# Nanobody variants against a CSD domain-containing protein

Target, a CSD domain-containing protein: MIKGTCKWFNATKGYGFIAVEGEDDVFVHISEVQKCGITLEEGAVVTFEKQVGNNGKQSACNLALAE

Starting nanobody, numbered sequentially along the chain: EVQLVESGGGVVQPGGSLRLSCAASGFALEDYDMYWYRQAAGIERELIASIGASGSVNYVKSVKGRFTISRDNSENTMYLQMNSLRAEDTGLYYCAKIEIKDSSSGRRSSYVIEYWGQGTLVTVSS

Backbone model:
């Protein structure tokens, strides 16, 4: 379980990035946001898992708002 | 060279069915998360379905239970089976591949290159 902060998310394009302290930004697609039924905005604190896709690049899955 | 070619659109009555195809070349479709978007007149493109490299699928509420995304890795082709079509399903349907690139400085920012096909038109009309 990884904690990060939404760096930006563009709902029109359908993707964004999550900043993780000390690590590279993690890609997040709107399909993962819609799967968990949340609204993702810049500054939102989230927990997630990394999955391998997009030719070996990692992206977020099991996304949830952290409280 | 990456290419995506959508086909299978047409005119259909409400309640009808269509099967869309997205033929990919220049990359192995199975290595990427792939997406179907649609665009109705006067609105922005919206995600309708996705299939991950792992094979996991996701649908937006408006199409869940009516549309089925799938792929055939031997044909390097993704499909969208659309059943129980409604007038609000009318629009231009695109398949998409999103490629993540790091900046030349490595750790500061990543950016995205989007690959889209030309779209295939679906019209649901009585």
């Amino acid at each position: 379980m990884i904690k990060g902060t939404c760096k930006w998310f563009n709902a029109t394009k359908g993707y964004g990035f999550i900043a993780v302290e000390g690590e590279d930004d993690v890609f997040v697609h709107i399909s993962e946001v819609q799967k968990c039924g949340i609204t993702l905005e810049e500054g939102a604190v989230v927990t997630f898992e990394k999955q391998v896709g997009n030719n070996g690049k990692q992206s977020a899955c099991n996304l949830a708002l952290a409280e | 060279e990456v290419q995506l070619v959508e086909s299978g659109g047409g005119v259909v009555q409400p309640g009808g069915s269509l099967r869309l195809s997205c033929a990919a070349s220049g990359f192995a479709l199975e290595d990427y998360d792939m997406y179907w978007y649609r665009q109705a007149a006067g609105i922005e493109r919206e995600l309708i379905a996705s299939i991950g490299a792992s094979g996991s699928v996701n649908y937006v509420k408006s199409v869940k239970g009516r549309f089925t995304i799938s792929r055939d890795n031997s044909e390097n082709t993704m499909y969208l089976q659309m059943n129980s079509l409604r007038a609000e399903d009318t629009g231009l349907y695109y398949c998409a591949k999103i490629e993540i690139k790091d900046s030349s400085s490595g750790r500061r920012s990543s950016y995205v290159i989007e690959y889209w096909g030309q779209g295939t038109l679906v019209t649901v009309s009585s």

All structures here are modeled, so every effect on binding is a prediction, not a measurement.

## I100D and V112W

Problem: What happens with aspartate and tryptophan at these CDR3 positions?

Solution: The variant ranks far worse than the starting baseline. Binder Ile100 and Val112 originally cover target Phe17 and Phe27. The variant cannot be placed reliably, but a charge and a bulky ring plausibly fit this aromatic patch poorly.

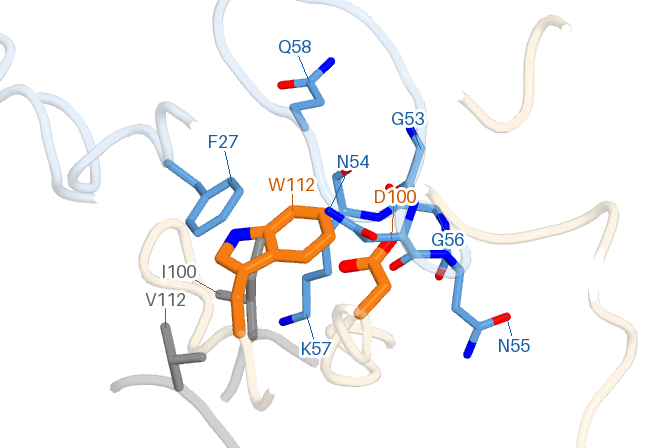
I100D and V112W overlaid on the earlier pose near target Phe27, Asn54 and Lys57, with old side chains gray, new ones orange and target residues blue. These views use one predicted model apiece and draw its polar contacts as dashes; the discussion ignores those that don't recur across predictions.

## D31Y and V112I

Problem: How does a CDR1 tyrosine fare alongside isoleucine in CDR3?

Solution: It ranks about the same, and the baseline stays. Binder Ile112 meets target Tyr15, Phe17 and Phe27, as valine does. Binder position 31 loses its hydrogen bond to target Asn54 but keeps one to Asn55. That bond joins backbones, which may make the side chain less important.

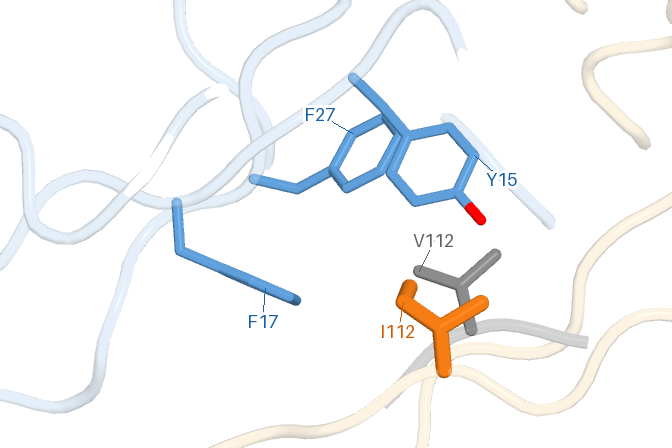
V112I beside target Tyr15, Phe17 and Phe27.

## Y35I, V112L and E114D

Problem: What follows from removing a ring, reshaping a hydrophobe and shortening an acid?

Solution: A large predicted loss follows. In the baseline, binder Tyr35 touches target His29, binder Val112 covers the aromatic patch, and binder Glu114 bonds with target Lys13 and Tyr15. Aspartate may lack the necessary reach, though no dependable pose shows which contacts suffer.

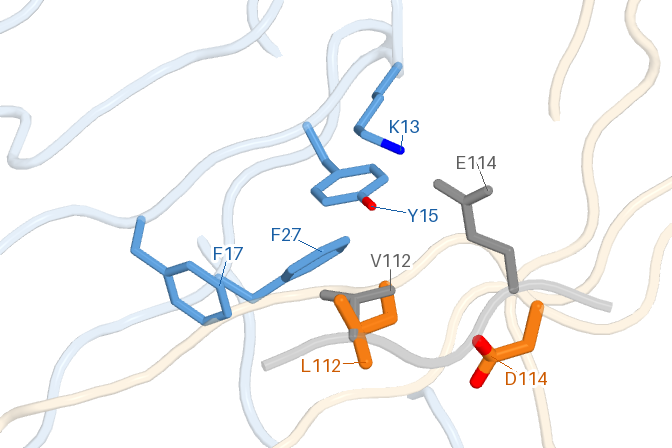
V112L and E114D overlaid on the earlier pose near target Lys13, Tyr15, Phe17 and Phe27.

## Y35I, I98Q and R107K

Problem: How does Y35I fare with glutamine and lysine in CDR3?

Solution: This variant is inferior by the score. Binder Ile98 normally rests against target Tyr15 and Phe27, whereas binder Arg107 only grazes target Asp24. The new arrangement is uncertain, but polar glutamine beside those rings and removal of the binder's Tyr35 ring are the likelier costs.

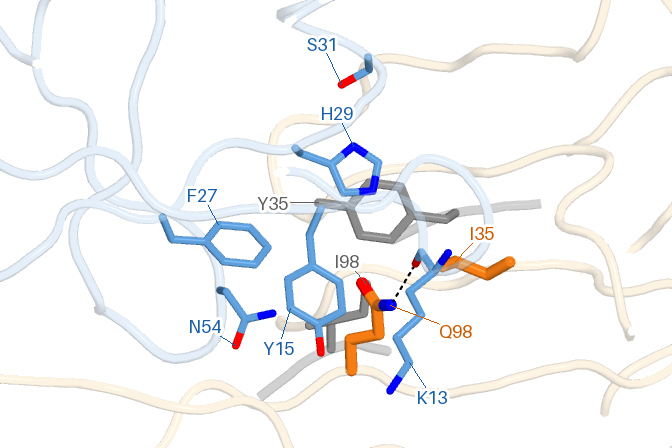
I98Q and Y35I near target Tyr15, Phe27 and His29.

## D33H and E114F

Problem: What if two binder acids become rings?

Solution: The pair ranks worse. Baseline Asp33 contacts target Asn54, and baseline Glu114 forms a salt bridge with target Lys13. Phenylalanine cannot supply that charge pairing, a possible explanation that the variant's unsettled pose leaves unconfirmed.

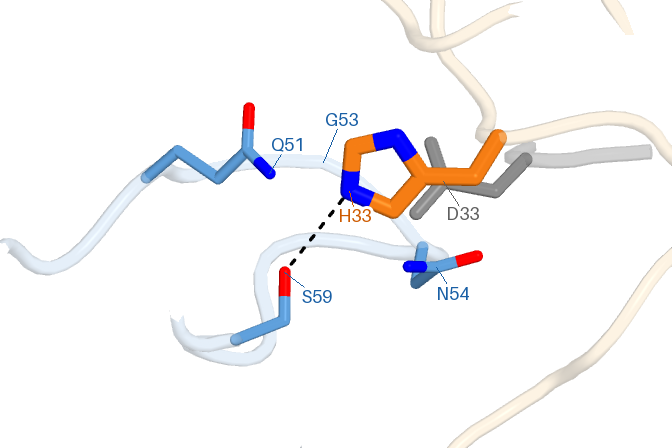
D33H near target Gly53, Asn54 and Ser59.

## N58F and D102E

Problem: What do a CDR2 phenylalanine and a longer CDR3 acid do?

Solution: They bring a predicted gain and enter the baseline. Binder Asn58 touches target Ser31 and Lys35, while its replacement spreads across target His29, Ile30, Ser31 and Gln34. Binder Glu102 retains the salt bridge to target Lys57 but sits near the like charge of target Asp24. Burying the ring against the helix may drive the gain, although neither substitution is tested alone.

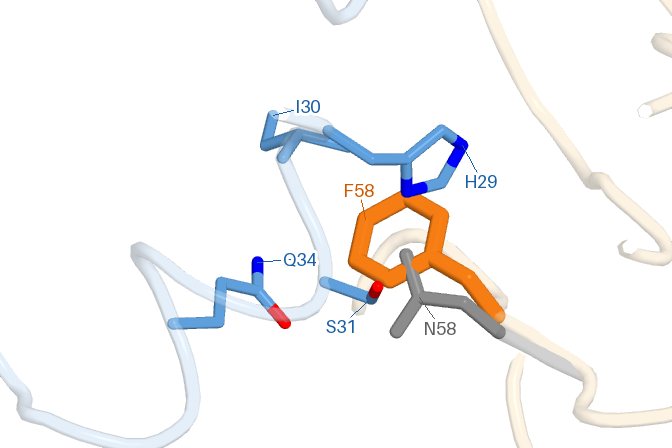
N58F near target His29, Ile30, Ser31 and Gln34, with the earlier binder overlaid on the variant's pose.

## F58Y, I98L and R108S

Problem: How do an added hydroxyl, an isomer swap and a shorter loop residue combine?

Solution: The result is a predicted loss. Binder Tyr58 loses contact with target His29, and binder Leu98 lacks the backbone hydrogen bond to target Asn54. Binder Ser108 gives up arginine's contact with target Glu23 and its salt bridge to Asp24, probably suiting this acidic loop less well.

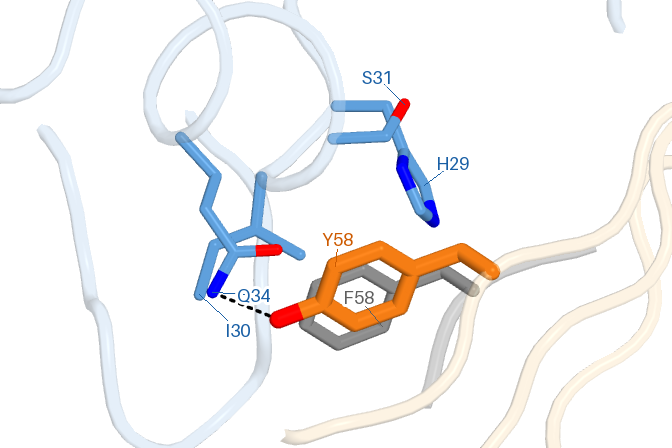
F58Y beside target His29, Ile30, Ser31 and Gln34.

## I98L and S110L

Problem: What is the effect of two leucines in CDR3?

Solution: The variant ranks worse. Both positions keep their partners: target Tyr15, Phe27 and Asn54 for binder Leu98, and target Phe17 and Asp25 for binder Leu110. These contacts do not explain the result, though elsewhere the binder loses bonds to target Asn55 and Lys57.

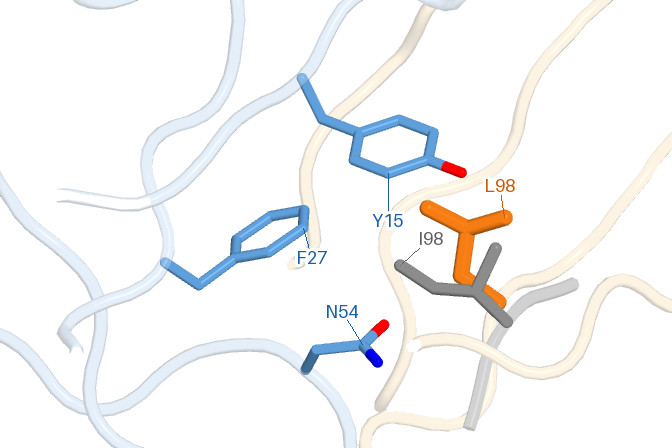
I98L beside target Tyr15, Phe27 and Asn54.

## F58Y, E102R and S110L

Problem: What happens when a charge reversal accompanies F58Y and S110L?

Solution: The combination is superior by the score, and all three substitutions carry forward. Binder Arg102 gives up the salt bridge to target Lys57 and forms one with target Asp24, turning a likely repulsion into attraction. This seems the probable benefit, since binder Tyr58 again loses target His29 and binder Leu110 keeps serine's partners, but it is not isolated.

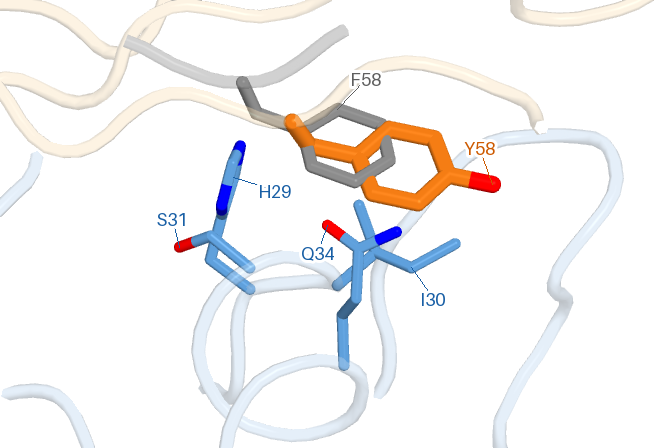
F58Y with target His29, Ile30, Ser31 and Gln34.

## G52T, Y58F and L110S

Problem: What if threonine replaces a CDR2 glycine while two positions revert?

Solution: This ranks better and becomes the baseline. Binder Thr52 rests against target His29, which glycine hardly reaches. Binder Phe58 keeps the helix contacts, and binder Ser110 still touches target Phe17 and bonds to Asp25. Threonine may fill a gap, though the reversions could also contribute.

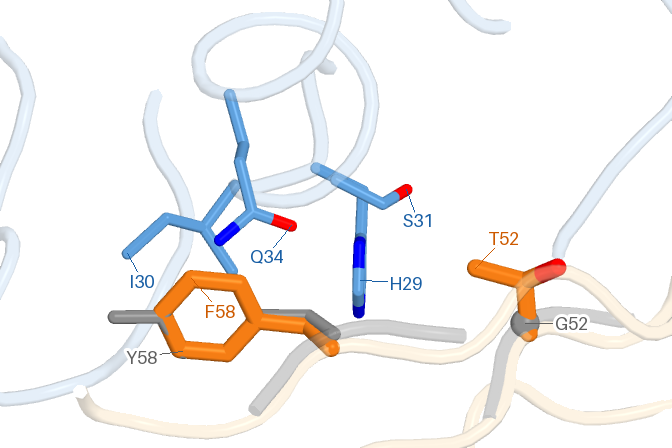
Y58F and G52T near target His29, Ile30, Ser31 and Gln34.

## D33Y and S56D

Problem: How does a CDR1 ring pair with a CDR2 acid?

Solution: The ranking is essentially unchanged, so neither is kept. Binder Tyr33 adds contacts with target Phe27, Gly53 and Ser59. Binder Asp56, replacing a peripheral serine, forms a salt bridge with target Lys35 but approaches target Glu32. That repulsion and a lost hydrogen bond to target Asn55 may offset the additions.

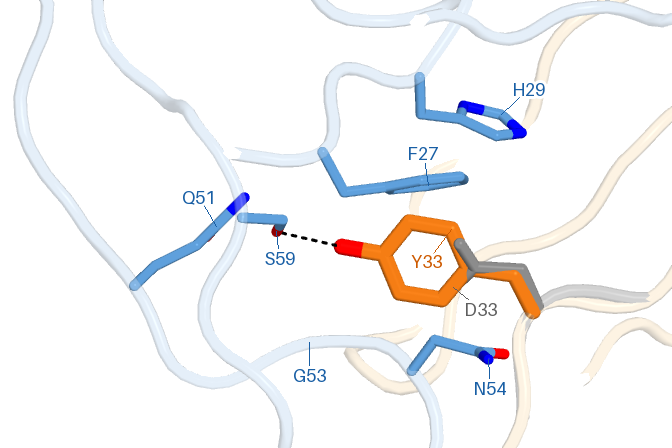
D33Y among target Phe27, His29, Gly53, Asn54 and Ser59.

## Y32Q, Y35W and I98M

Problem: What comes of replacing two CDR1 tyrosines and introducing methionine in CDR3?

Solution: The predicted loss is large. Binder Trp35 reaches additional target residues, Gly14 and Phe27, but binder Met98 loses target Phe27 and Asn54, and binder Gln32 loses tyrosine's hydrogen bond to target Asn55. Neighboring CDR1 bonds also disappear, suggesting that this loop is displaced.

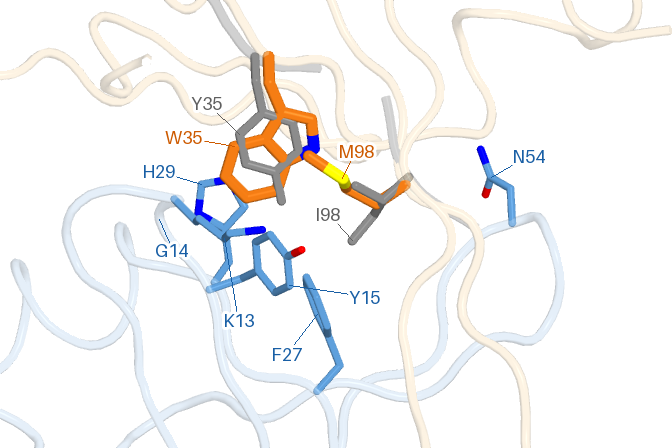
Y35W and I98M near target Gly14, Tyr15, Phe27 and His29.

## Y59G, R108G and V112Y

Problem: How does the binder respond to two glycines and a new tyrosine?

Solution: It ranks far worse. Binder Gly108 only skims the target's Gly22 to Asp25 loop, where arginine lies closely and forms hydrogen bonds. Binder Gly59 drops a marginal contact with target Gln34. Binder Tyr112 reaches target Trp8, but binder Ile98 loses target Phe27. Added flexibility, lost loop contacts and crowding could all contribute.

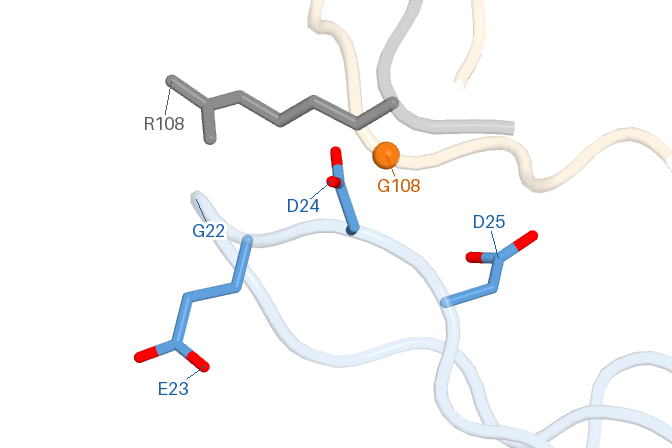
R108G beside target Gly22, Glu23, Asp24 and Asp25.

## A53S, S56M and R108L

Problem: What do serine and methionine in CDR2 do alongside a CDR3 leucine?

Solution: By the score, the variant is far inferior. Binder Leu108 stays against target Glu23 and Asp24 but cannot make arginine's hydrogen bond to target Gly22, so a nonpolar residue may be mismatched here. Binder Met56 meets target Ser31, binder Ser53 has no consistent partner, and CDR1 loses hydrogen bonds to target Asn54 and Asn55.

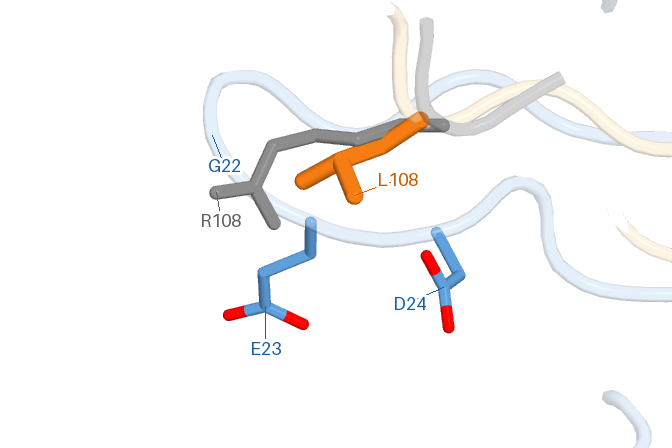
R108L beside target Gly22, Glu23 and Asp24.

## A53P and S56D

Problem: How does S56D fare with a nearby proline?

Solution: Together they give a predicted loss. Binder Asp56 again sits near both Lys35 and Glu32 of the target, while binder Pro53, like alanine, only brushes target Gly53 and Asn54. The contacts offer no clear cause, although proline may constrain CDR2 unfavorably.

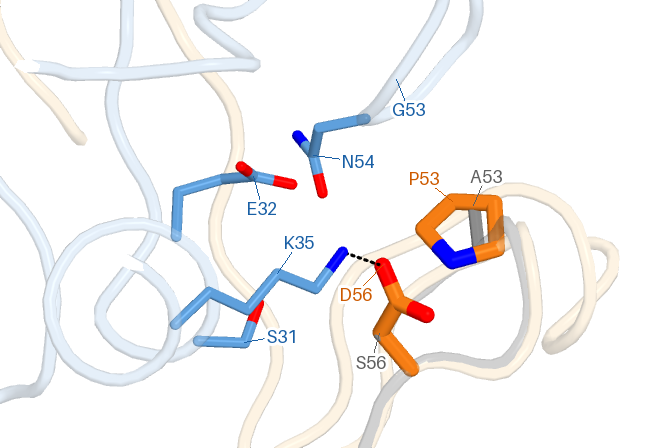
S56D and A53P near target Glu32, Lys35, Gly53 and Asn54.

## Y32L, I100Y and V112W

Problem: What if CDR1 has one ring fewer and CDR3 two more?

Solution: This variant ranks far worse. Baseline Tyr32 hydrogen-bonds to target Asn55, which a leucine side chain cannot do, and baseline Ile100 and Val112 fit against the target's aromatic patch. Larger rings may overfill that space, but the variant's placement is too uncertain to tell.

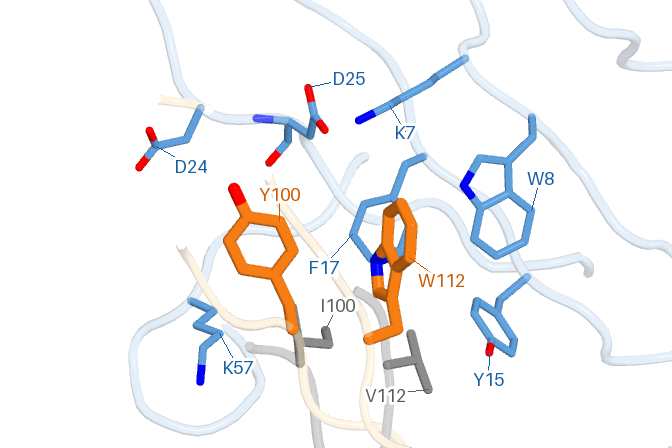
I100Y and V112W near target Trp8, Tyr15, Phe17 and Lys57.

## A53V, R108H and V112I

Problem: How does histidine combine with two slightly larger hydrophobes?

Solution: There is no clear predicted gain or loss, and the baseline stands. Binder His108 preserves contact along the acidic loop, hydrogen-bonding to target Asp24 in place of Gly22, which suggests that it can stand in for arginine. Binder Val53 settles against target Gly53, and binder Ile112 adds target Trp8.

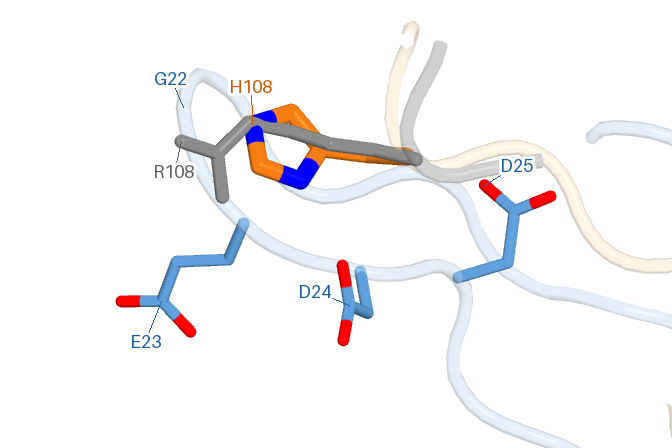
R108H beside target Gly22, Glu23, Asp24 and Asp25.

## G52T, N58F and D102R together

The best design carries these three substitutions and ranks far better than the start, with a confidently modeled interface.

Final nanobody: EVQLVESGGGVVQPGGSLRLSCAASGFALEDYDMYWYRQAAGIERELIASITASGSVFYVKSVKGRFTISRDNSENTMYLQMNSLRAEDTGLYYCAKIEIKRSSSGRRSSYVIEYWGQGTLVTVSS

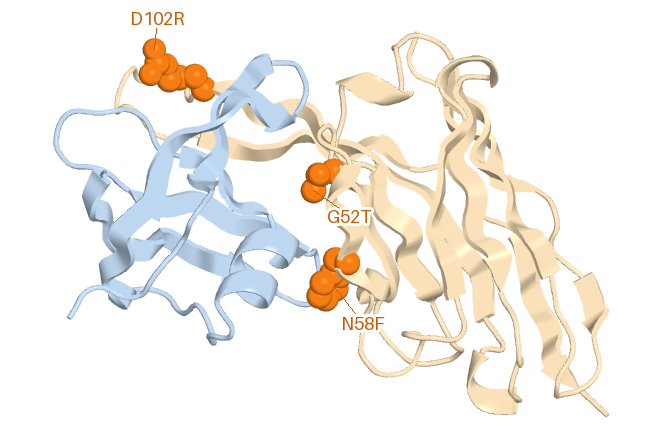
The final complex, with the target pale blue, the binder pale orange and side chains that differ from the start as orange spheres.

## What this target wants from a binder

Because substitutions are always combined, preferences at single positions are inferences. The predictions favor compact, branched hydrophobes over target Tyr15, Phe17 and Phe27: isoleucine at binder positions 98 and 100, and valine or isoleucine at 112. They also favor binder Phe58 against the helix, with binder Tyr35 and Thr52 against target His29.

Around this core, the predictions favor complementary polar groups. Binder Arg102 pairs with target Asp24, binder Glu114 with target Lys13, and binder Tyr32 with target Asn55. Arginine or histidine at binder position 108 suits the acidic loop.

The changes to avoid are those that accompany predicted losses: charge or large rings at binder position 100, large rings at 112, small or nonpolar residues at 108, and replacement of binder Tyr32, Tyr35, Ile98 or Glu114. Extra contacts alone do not ensure a predicted gain, especially when existing hydrogen bonds disappear.